Q: The target is an NlpC/P60 domain-containing protein from Cytophagales: MLRKVLLAGIFTCFLNVSFAQQAASNQVQATRVEGFTNKVLDFAEQHLHIRYRSGGTTKGGFDCSGFVRFCFKNFGMLLPHSSASMGSMGHAVGVDECRPGDLIFFKGSNSRSRNIGHVGIISEVKDGKIKFIHSAYNGGVRFDWLDQERYYQNRFAGIRRVVGVLDLLPDQS

The starting nanobody, numbered sequentially, is: QVQLQESGGGLVQAGGSLRLSCAASGNTSIINEMGWYRQAPGKEREFVAAIKVFGSTDYADSVKGRFTISRDNAKNTVYLQMNSLKPEDTAVYYCASNRGEYWGQGTQVTVSS

A model of the two together, with the target as the first chain:
Amino acid sequence: MLRKVLLAGIFTCFLNVSFAQQAASNQVQATRVEGFTNKVLDFAEQHLHIRYRSGGTTKGGFDCSGFVRFCFKNFGMLLPHSSASMGSMGHAVGVDECRPGDLIFFKGSNSRSRNIGHVGIISEVKDGKIKFIHSAYNGGVRFDWLDQERYYQNRFAGIRRVVGVLDLLPDQS
Amino acid sequence: QVQLQESGGGLVQAGGSLRLSCAASGNTSIINEMGWYRQAPGKEREFVAAIKVFGSTDYADSVKGRFTISRDNAKNTVYLQMNSLKPEDTAVYYCASNRGEYWGQGTQVTVSS
């Protein structure tokens, strides 16, 4: 009788401790991810109005994936210089679940192609509306609200979460 | 995980019509696009039609004007209305989400001449 009570108490305590440890670990991960994405987005905003340049990956001019790559590389996450390659990374995320730091993808200028040809970084989600920062062919590095941009709505190709998902961990420095 | 289940395939005369359905279940909140692909014997799987979460649609040139994709968000279901069917449309039709991240089992469409 006493032995059964002790085993049940030990088992219940072990389960409660395991749950608490998992919850604390998840909170540390979420805080680390939020801190990383805030740094990336603040850095991205410092580069507003830099011109578009095909093949560009530096402050002298960016193409779409070159800009995203530049921003993430500054904080230790190396992404490929290809919007198509970025578009298959991480996890798919729905428009109702996306958050700042997620990558947003679009078809390129050729309307007959289904190929991904453009990428940006989601900077804000407000009342279900998505704001992103990207290097646009016209206007260079700029913010756009997806719901105000029929061109990008018509080319929408998905959202991917790469921060906190890939083997590449965010740099703390 | 997303699960996709197709229905509505079958045998039809050339010039006839069929309506395919694809019901999505599981973690459907991650779906940004639903689409249809097809694979004829001895051929590679090819794109047919897609509908995006924002409502815009894409079609392969070979089906444009004959096929219509639509959706019912309340049922998490997309439909492919196939009109003016040709023997060349004979294939296994697959539902896919998010440009091929998840696939259904496929449904056979056979168009007799």
């Amino acid at each position: 009788m006493l032995r059964k009570v002790l085993l049940a108490g030990i088992f219940t305590c072990f389960l409660n401790v395991s749950f608490a440890q998992q919850a604390a670990s998840n909170q540390v991960q979420a805080t680390r991810v939020e801190g990383f994405t805030n740094k990336v987005l603040d850095f991205a905003e410092q580069h507003l109005h830099i011109r578009y340049r095909s093949g560009g990956t530096t402050k002298g001019g960016f193409d779409c994936s070159g800009f995203v790559r530049f921003c993430f590389k500054n904080f230790g996450m190396l992404l490929p210089h290809s919007s198509a390659s970025m578009g298959s990374m991480g996890h798919a995320v729905g428009v109702d679940e996306c958050r700042p730091g997620d990558l947003i993808f679009f078809k390129g200028s050729n309307s007959r192609s289904r190929n991904i040809g453009h990428v940006g970084i989601i900077s804000e989600v407000k009342d279900g509306k998505i704001k992103f920062i990207h290097s646009a062919y016209n206007g260079g590095v700029r913010f756009d609200w997806l719901d105000q941009e029929r061109y990008y709505q018509n080319r929408f190709a998905g959202i991917r979460r790469v921060v906190g998902v890939l083997d590449l961990l965010p740099d703390q420095s | 995980q997303v699960q996709l289940q197709e229905s509505g395939g079958g045998l039809v005369q050339a010039g006839g019509s069929l309506r395919l359905s694809c019901a999505a279940s599981g973690n459907t909140s991650i779906i940004n696009e639903m689409g249809w692909y097809r694979q004829a014997p001895g051929k590679e799987r090819e794109f047919v039609a897609a509908i995006k979460v924002f409502g815009s649609t894409d079609y392969a040139d070979s089906v444009k004007g004959r096929f219509t994709i639509s959706r019912d968000n309340a049922k998490n279901t997309v439909y492919l209305q196939m009109n003016s069917l040709k023997p060349e449309d004979t294939a296994v039709y697959y539902c896919a989400s998010n440009r091929g991240e998840y696939w259904g089992q496929g449904t056979q469409v056979t168009v007799s001449s």

A: Every structure and binding outcome here is a computed prediction rather than a measurement.

Q: In the first trial, is the F54L/S56D variant predicted to bind the target worse?

A: Yes, far worse. In the binder's CDR2, Phe54 rests against the target's Val95, Leu146 and Phe156, while Ser56 grazes Gln153 and Asn154. The variant has no reliable pose, so neither the lost ring nor the added charge can be singled out.

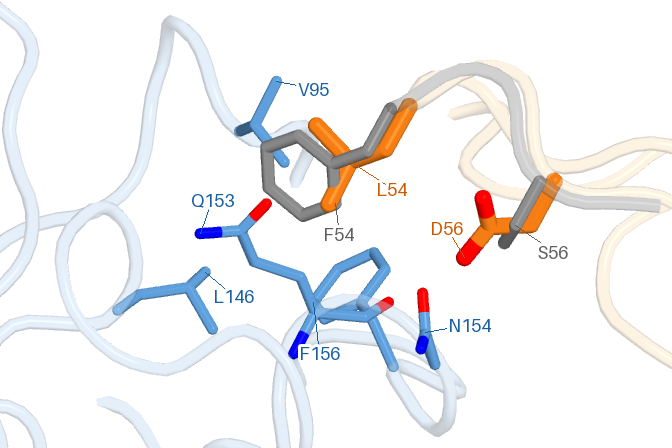
F54L and S56D near target Val95, Leu146, Gln153, Asn154 and Phe156, with old side chains gray, new ones orange and target residues blue. Here and below, any dashes link polar atoms that lie close in one sampled model; some don't hold up in repeat predictions, and the text doesn't count them.

Q: Does S29L with D58R strengthen the binder's predicted hold?

A: No, it gets much weaker. The binder's Ser29, in CDR1, hydrogen-bonds to target Glu97, and its Asp58, in CDR2, forms salt bridges with target Lys107 and Arg114. Arginine may be repelled there, and leucine lacks serine's hydroxyl, but no dependable pose emerges to check either idea.

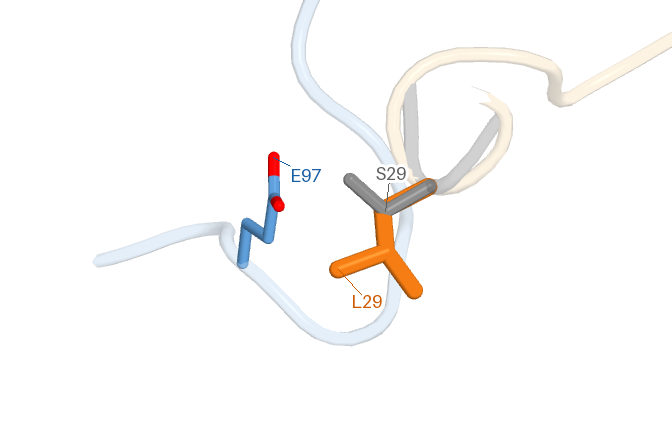
S29L near target Glu97, overlaid on the earlier pose.

Q: What happens to predicted binding with I30Y and F54W?

A: It drops sharply. The binder's Ile30, in CDR1, only brushes the target around Val93, while its Phe54 occupies the hydrophobic patch. Both substitutions add bulk, so crowding is possible, though the variant cannot be placed with confidence.

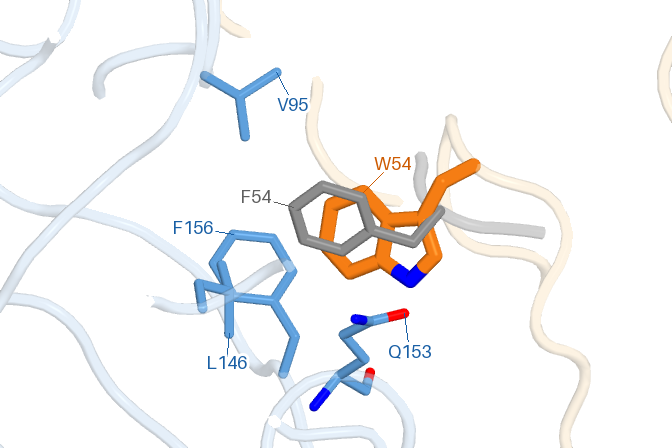
F54W overlaid on the earlier pose, with target Val95, Leu146, Gln153 and Phe156.

Q: Is the N98A/E101T variant expected to bind worse?

A: Yes, much worse. In the binder's CDR3, Asn98 hardly meets target Ala92, but Glu101 pairs with target Arg160. Threonine cannot supply that charge, a plausible cause, although the pose is uncertain and both positions change together.

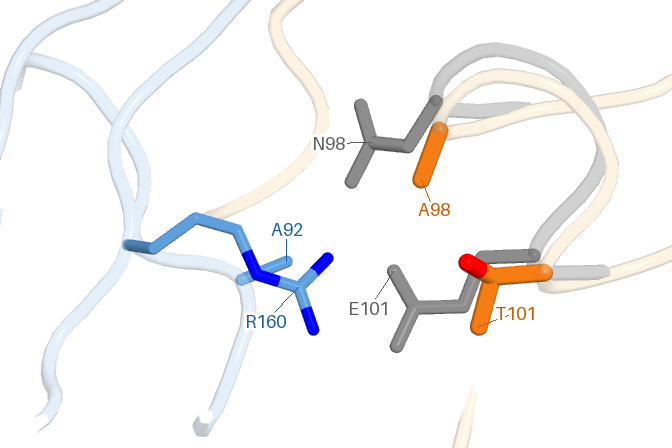
E101T and N98A overlaid on the earlier pose, with target Ala92 and Arg160.

Q: Does F54L with N98P strengthen modelled binding?

A: No, it gets far weaker, again without a trustworthy pose. The binder loses the ring that lies against target Phe156, and proline may constrain CDR3 where asparagine makes little contact. Either could be responsible.

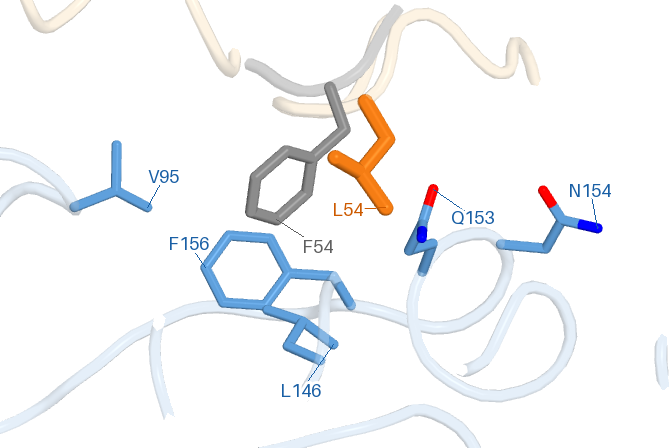
F54L overlaid on the earlier pose, with target Val95, Leu146, Gln153, Asn154 and Phe156.

Q: What is predicted if we go with N32T and R99L?

A: Binding improves, and this variant becomes the parent. In the binder's CDR1, Asn32 hydrogen-bonds to the backbone of target Val93 and Val95; Thr32 instead sits against Phe156 and Ala157. In CDR3, Arg99 bonds to the backbone of target Arg114 but brings two positive charges together. Leu99 lies against Lys107 and the Arg112 to Arg114 stretch.

The pose shifts, the binder's Glu33 switches from Arg114 to Lys107, and its Ser29 loses the bond to Glu97. Relief of repulsion may help, but the credit belongs to the pair.

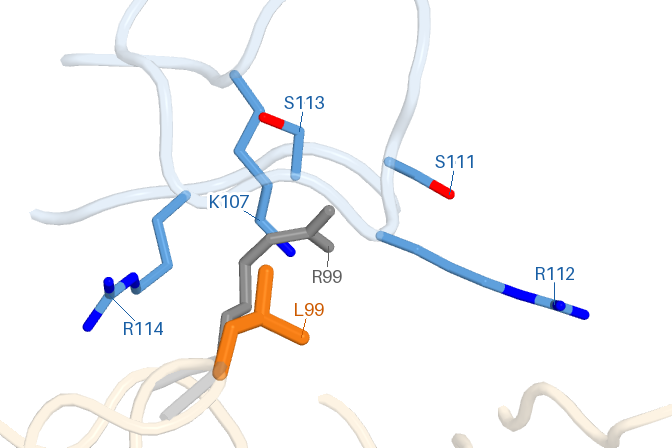
R99L with target Lys107 and Ser111 through Arg114, the old binder overlaid on the new pose.

Q: Is the G100Y variant predicted to bind worse than this parent?

A: No, about equally, so the parent stays. The binder's Gly100, in CDR3, hydrogen-bonds to target Arg114 through its own backbone. Tyr100 bonds to that arginine's backbone and leans against it, and the binder's Glu101 gains a salt bridge there too. The extra contacts bring no clear benefit.

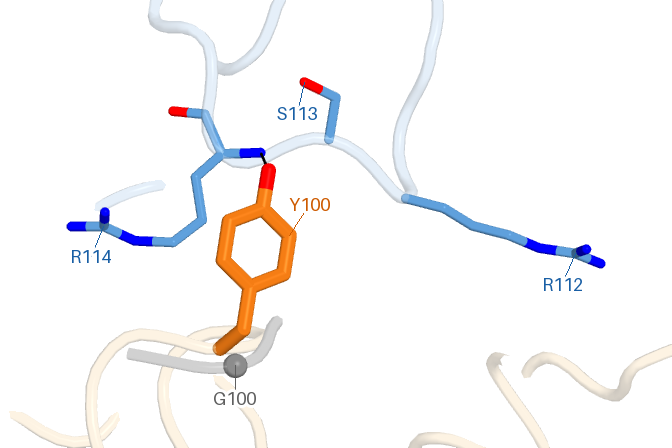
G100Y beside target Arg112, Ser113 and Arg114.

Q: Does S29G with V53I strengthen the predicted hold?

A: Yes, and both carry forward. Binder position 29 only skims the target as either residue. In CDR2, Val53 touches target Phe156, while Ile53 also reaches Val95, which the binder's Phe54 gives up. The longer side chain may fill this hydrophobic patch better, though glycine's flexibility could contribute.

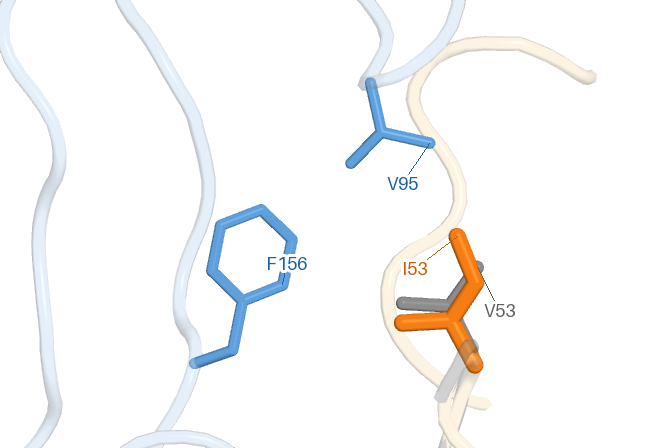
V53I with target Val95 and Phe156.

Q: What happens to modelled binding with F54L and G100D?

A: It gets much weaker. The binder's Leu54 keeps phenylalanine's contacts with target Leu146 and Gln153 but loses Phe156. Its Asp100 forms a salt bridge with target Arg114, which glycine scarcely touches in this parent. Every variant containing F54L fares badly, suggesting that the ring matters, though that substitution never appears alone.

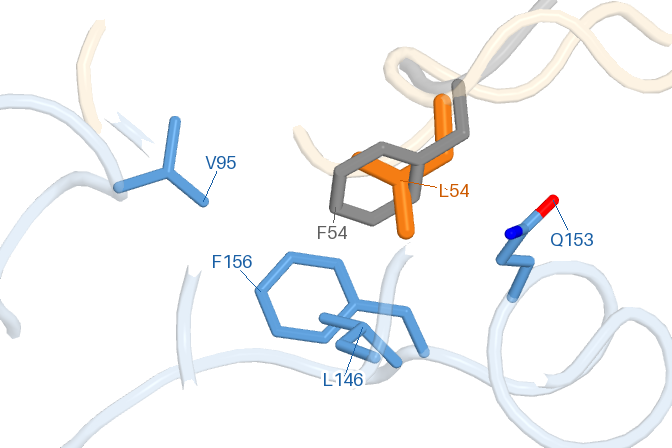
F54L among target Val95, Leu146, Gln153 and Phe156.

Q: Is the K52N variant expected to bind worse?

A: No, better, and it becomes the parent. The binder's Lys52, in CDR2, hydrogen-bonds to the backbone of target Asn154 but sits near the like-charged Lys107. Asn52 bonds to the backbone of Gln153 instead, so the gain probably comes from shedding repulsion while keeping a polar contact.

The pose shifts too. The binder's Ile30 meets Val93, its Thr32 reaches Gly158 and its Glu33 regains Arg114, while several contacts with target Arg112 disappear.

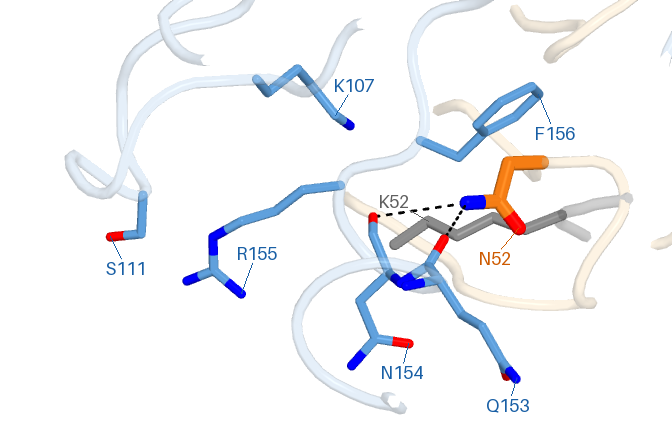
K52N with target Lys107, Ser111 and Gln153 through Phe156.

Q: Does N52H strengthen predicted binding?

A: No, it gets far weaker. The binder's His52 loses the bond to target Gln153 and only grazes its surroundings. Binder Thr32, Phe47 and Ser56 also lose packing, although Asp58 regains target Arg112. Avoiding lysine's charge seems insufficient: asparagine's compact, hydrogen-bonding shape probably matters too.

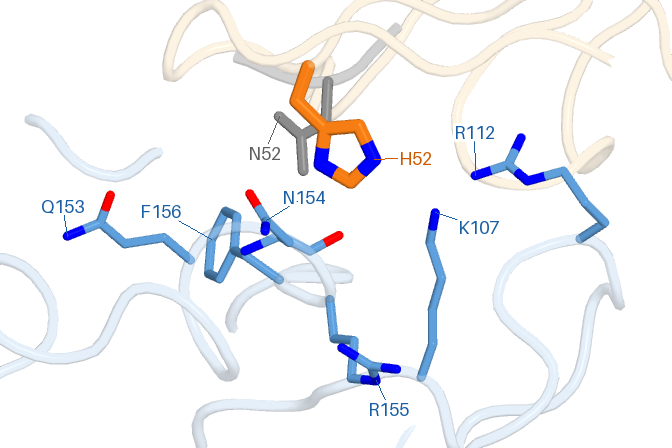
N52H with target Lys107, Arg112 and Gln153 through Phe156.

Q: What do the predictions give for S56P with L99F?

A: Much weaker binding. The binder's Ser56 hydrogen-bonds to target Asn154, which Pro56 merely touches. Its Phe99 keeps leucine's contacts with target Lys107 and Arg114 and adds Phe156 and Ala157, but binder Glu33 loses its salt bridge to Lys107. Either lost interaction could matter.

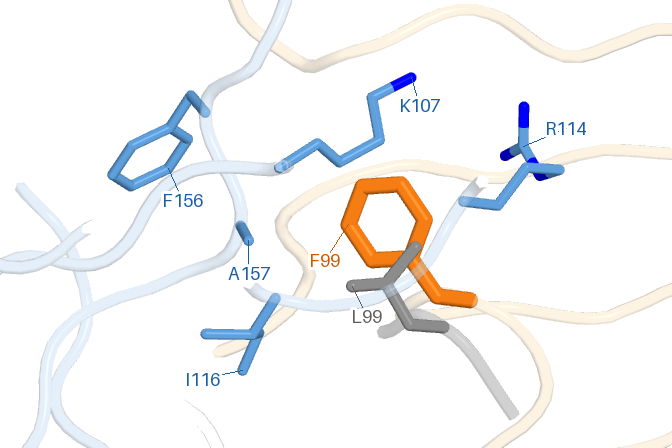
L99F with target Lys107, Arg114, Ile116, Phe156 and Ala157.

Q: Is the G29S/L99Y variant predicted to bind worse?

A: Yes, worse. The binder's Ser29 restores a hydrogen bond to target Glu97 that glycine lacks, and Tyr99 reaches beyond leucine to Phe156 and Ala157, bonding to the Phe156 backbone. Yet binder Glu33 again loses Lys107, hinting that a ring at 99 disturbs that pairing.

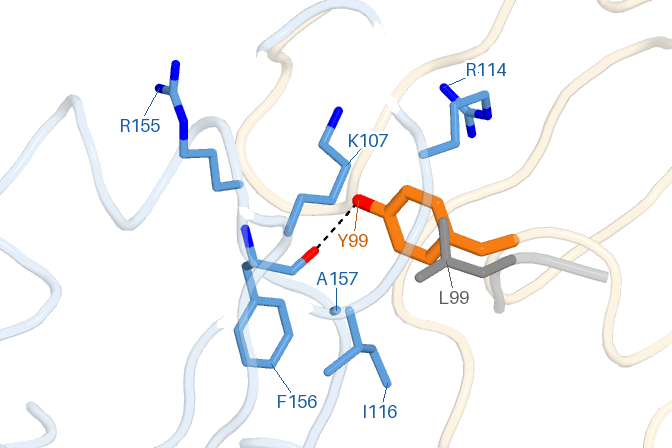
L99Y with target Lys107, Arg114, Ile116 and Arg155 through Ala157.

Q: Does E33D with L99W strengthen the modelled hold?

A: No, it weakens greatly. The binder's Glu33 bridges target Lys107 and Arg114, whereas the shorter Asp33 holds only Arg114. Its Trp99 adds contacts with Asn115 and Ala157, and its Asp58 picks up Lys107. Every aromatic tried at 99 accompanies both weaker predicted binding and a broken link from position 33 to Lys107, though each comes with another substitution.

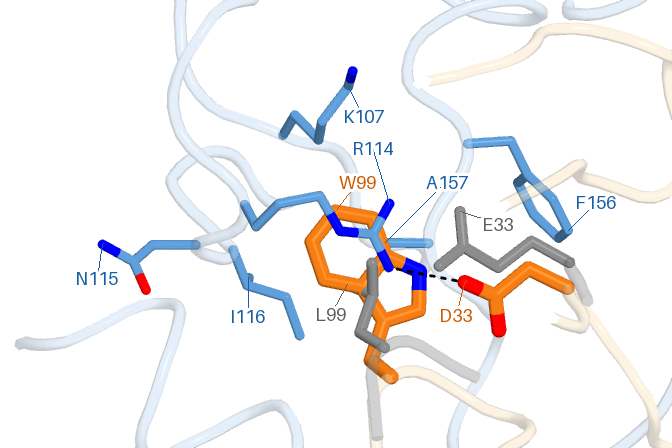
L99W and E33D with target Lys107, Arg114, Asn115, Ile116, Phe156 and Ala157.

Q: What happens to predicted binding with G29Q and S56T?

A: It is roughly unchanged, so the parent stays. The binder's Gln29, like glycine, only brushes the target. Its Thr56 keeps serine's hydrogen bond and packing with target Asn154, as suits another small hydroxyl side chain.

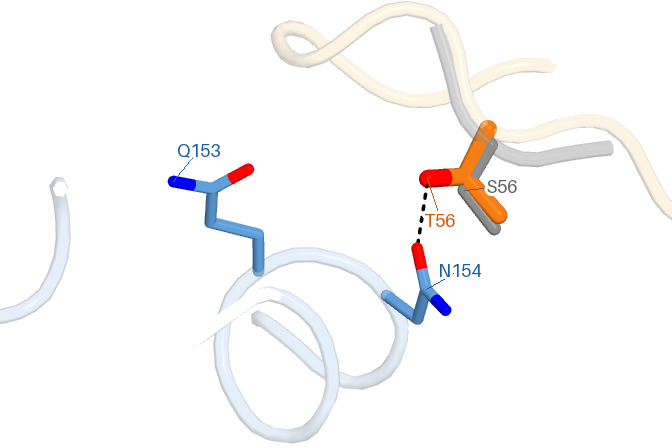
S56T beside target Gln153 and Asn154.

Q: Which design comes out best overall?

A: The one carrying S29G, N32T, K52N, V53I and R99L, with a confidently modelled interface and far better predicted binding than the start: QVQLQESGGGLVQAGGSLRLSCAASGNTGIITEMGWYRQAPGKEREFVAAINIFGSTDYADSVKGRFTISRDNAKNTVYLQMNSLKPEDTAVYYCASNLGEYWGQGTQVTVSS

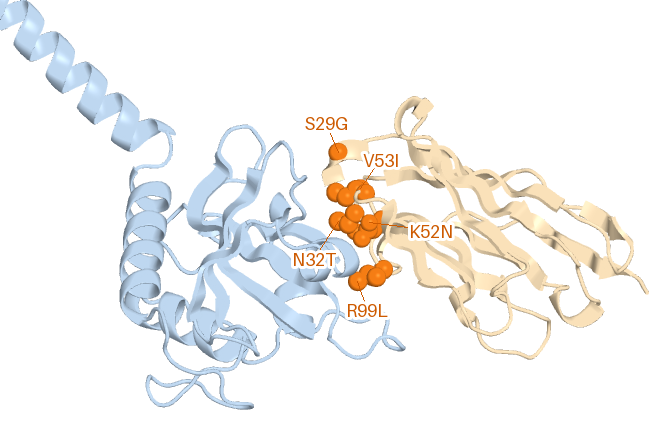
The final complex, target pale blue and binder pale orange, with side chains that differ from the start as orange spheres.

Q: What does this target want from a binder?

A: The predictions favor hydrophobic side chains around the target's Phe156: the binder's Ile53 reaching Val95 and Phe54 reaching Leu146, with Thr32 against the neighboring strand and Ile30 by Val93. Beside them, compact polar residues suit the target's Gln153 and Asn154: asparagine at 52, and serine or threonine at 56.

The target's positive residues call for acids on the binder: Glu33 for Lys107 and Arg114, Asp58 for Arg114, Asp61 for Arg112 and Glu101 for Arg160. The binder's Leu99 lies against Lys107 and Arg114 without adding charge, and its framework Phe47 also rests on Arg114.

The predictions disfavor lysine or histidine at binder position 52. Less certainly, since these changes come in pairs, they disfavor positive charge at 58 or 99, aromatics at 99, replacing Phe54, and giving up Glu33, Glu101 or the hydroxyl at 56. Extra contacts alone do not ensure better predicted binding.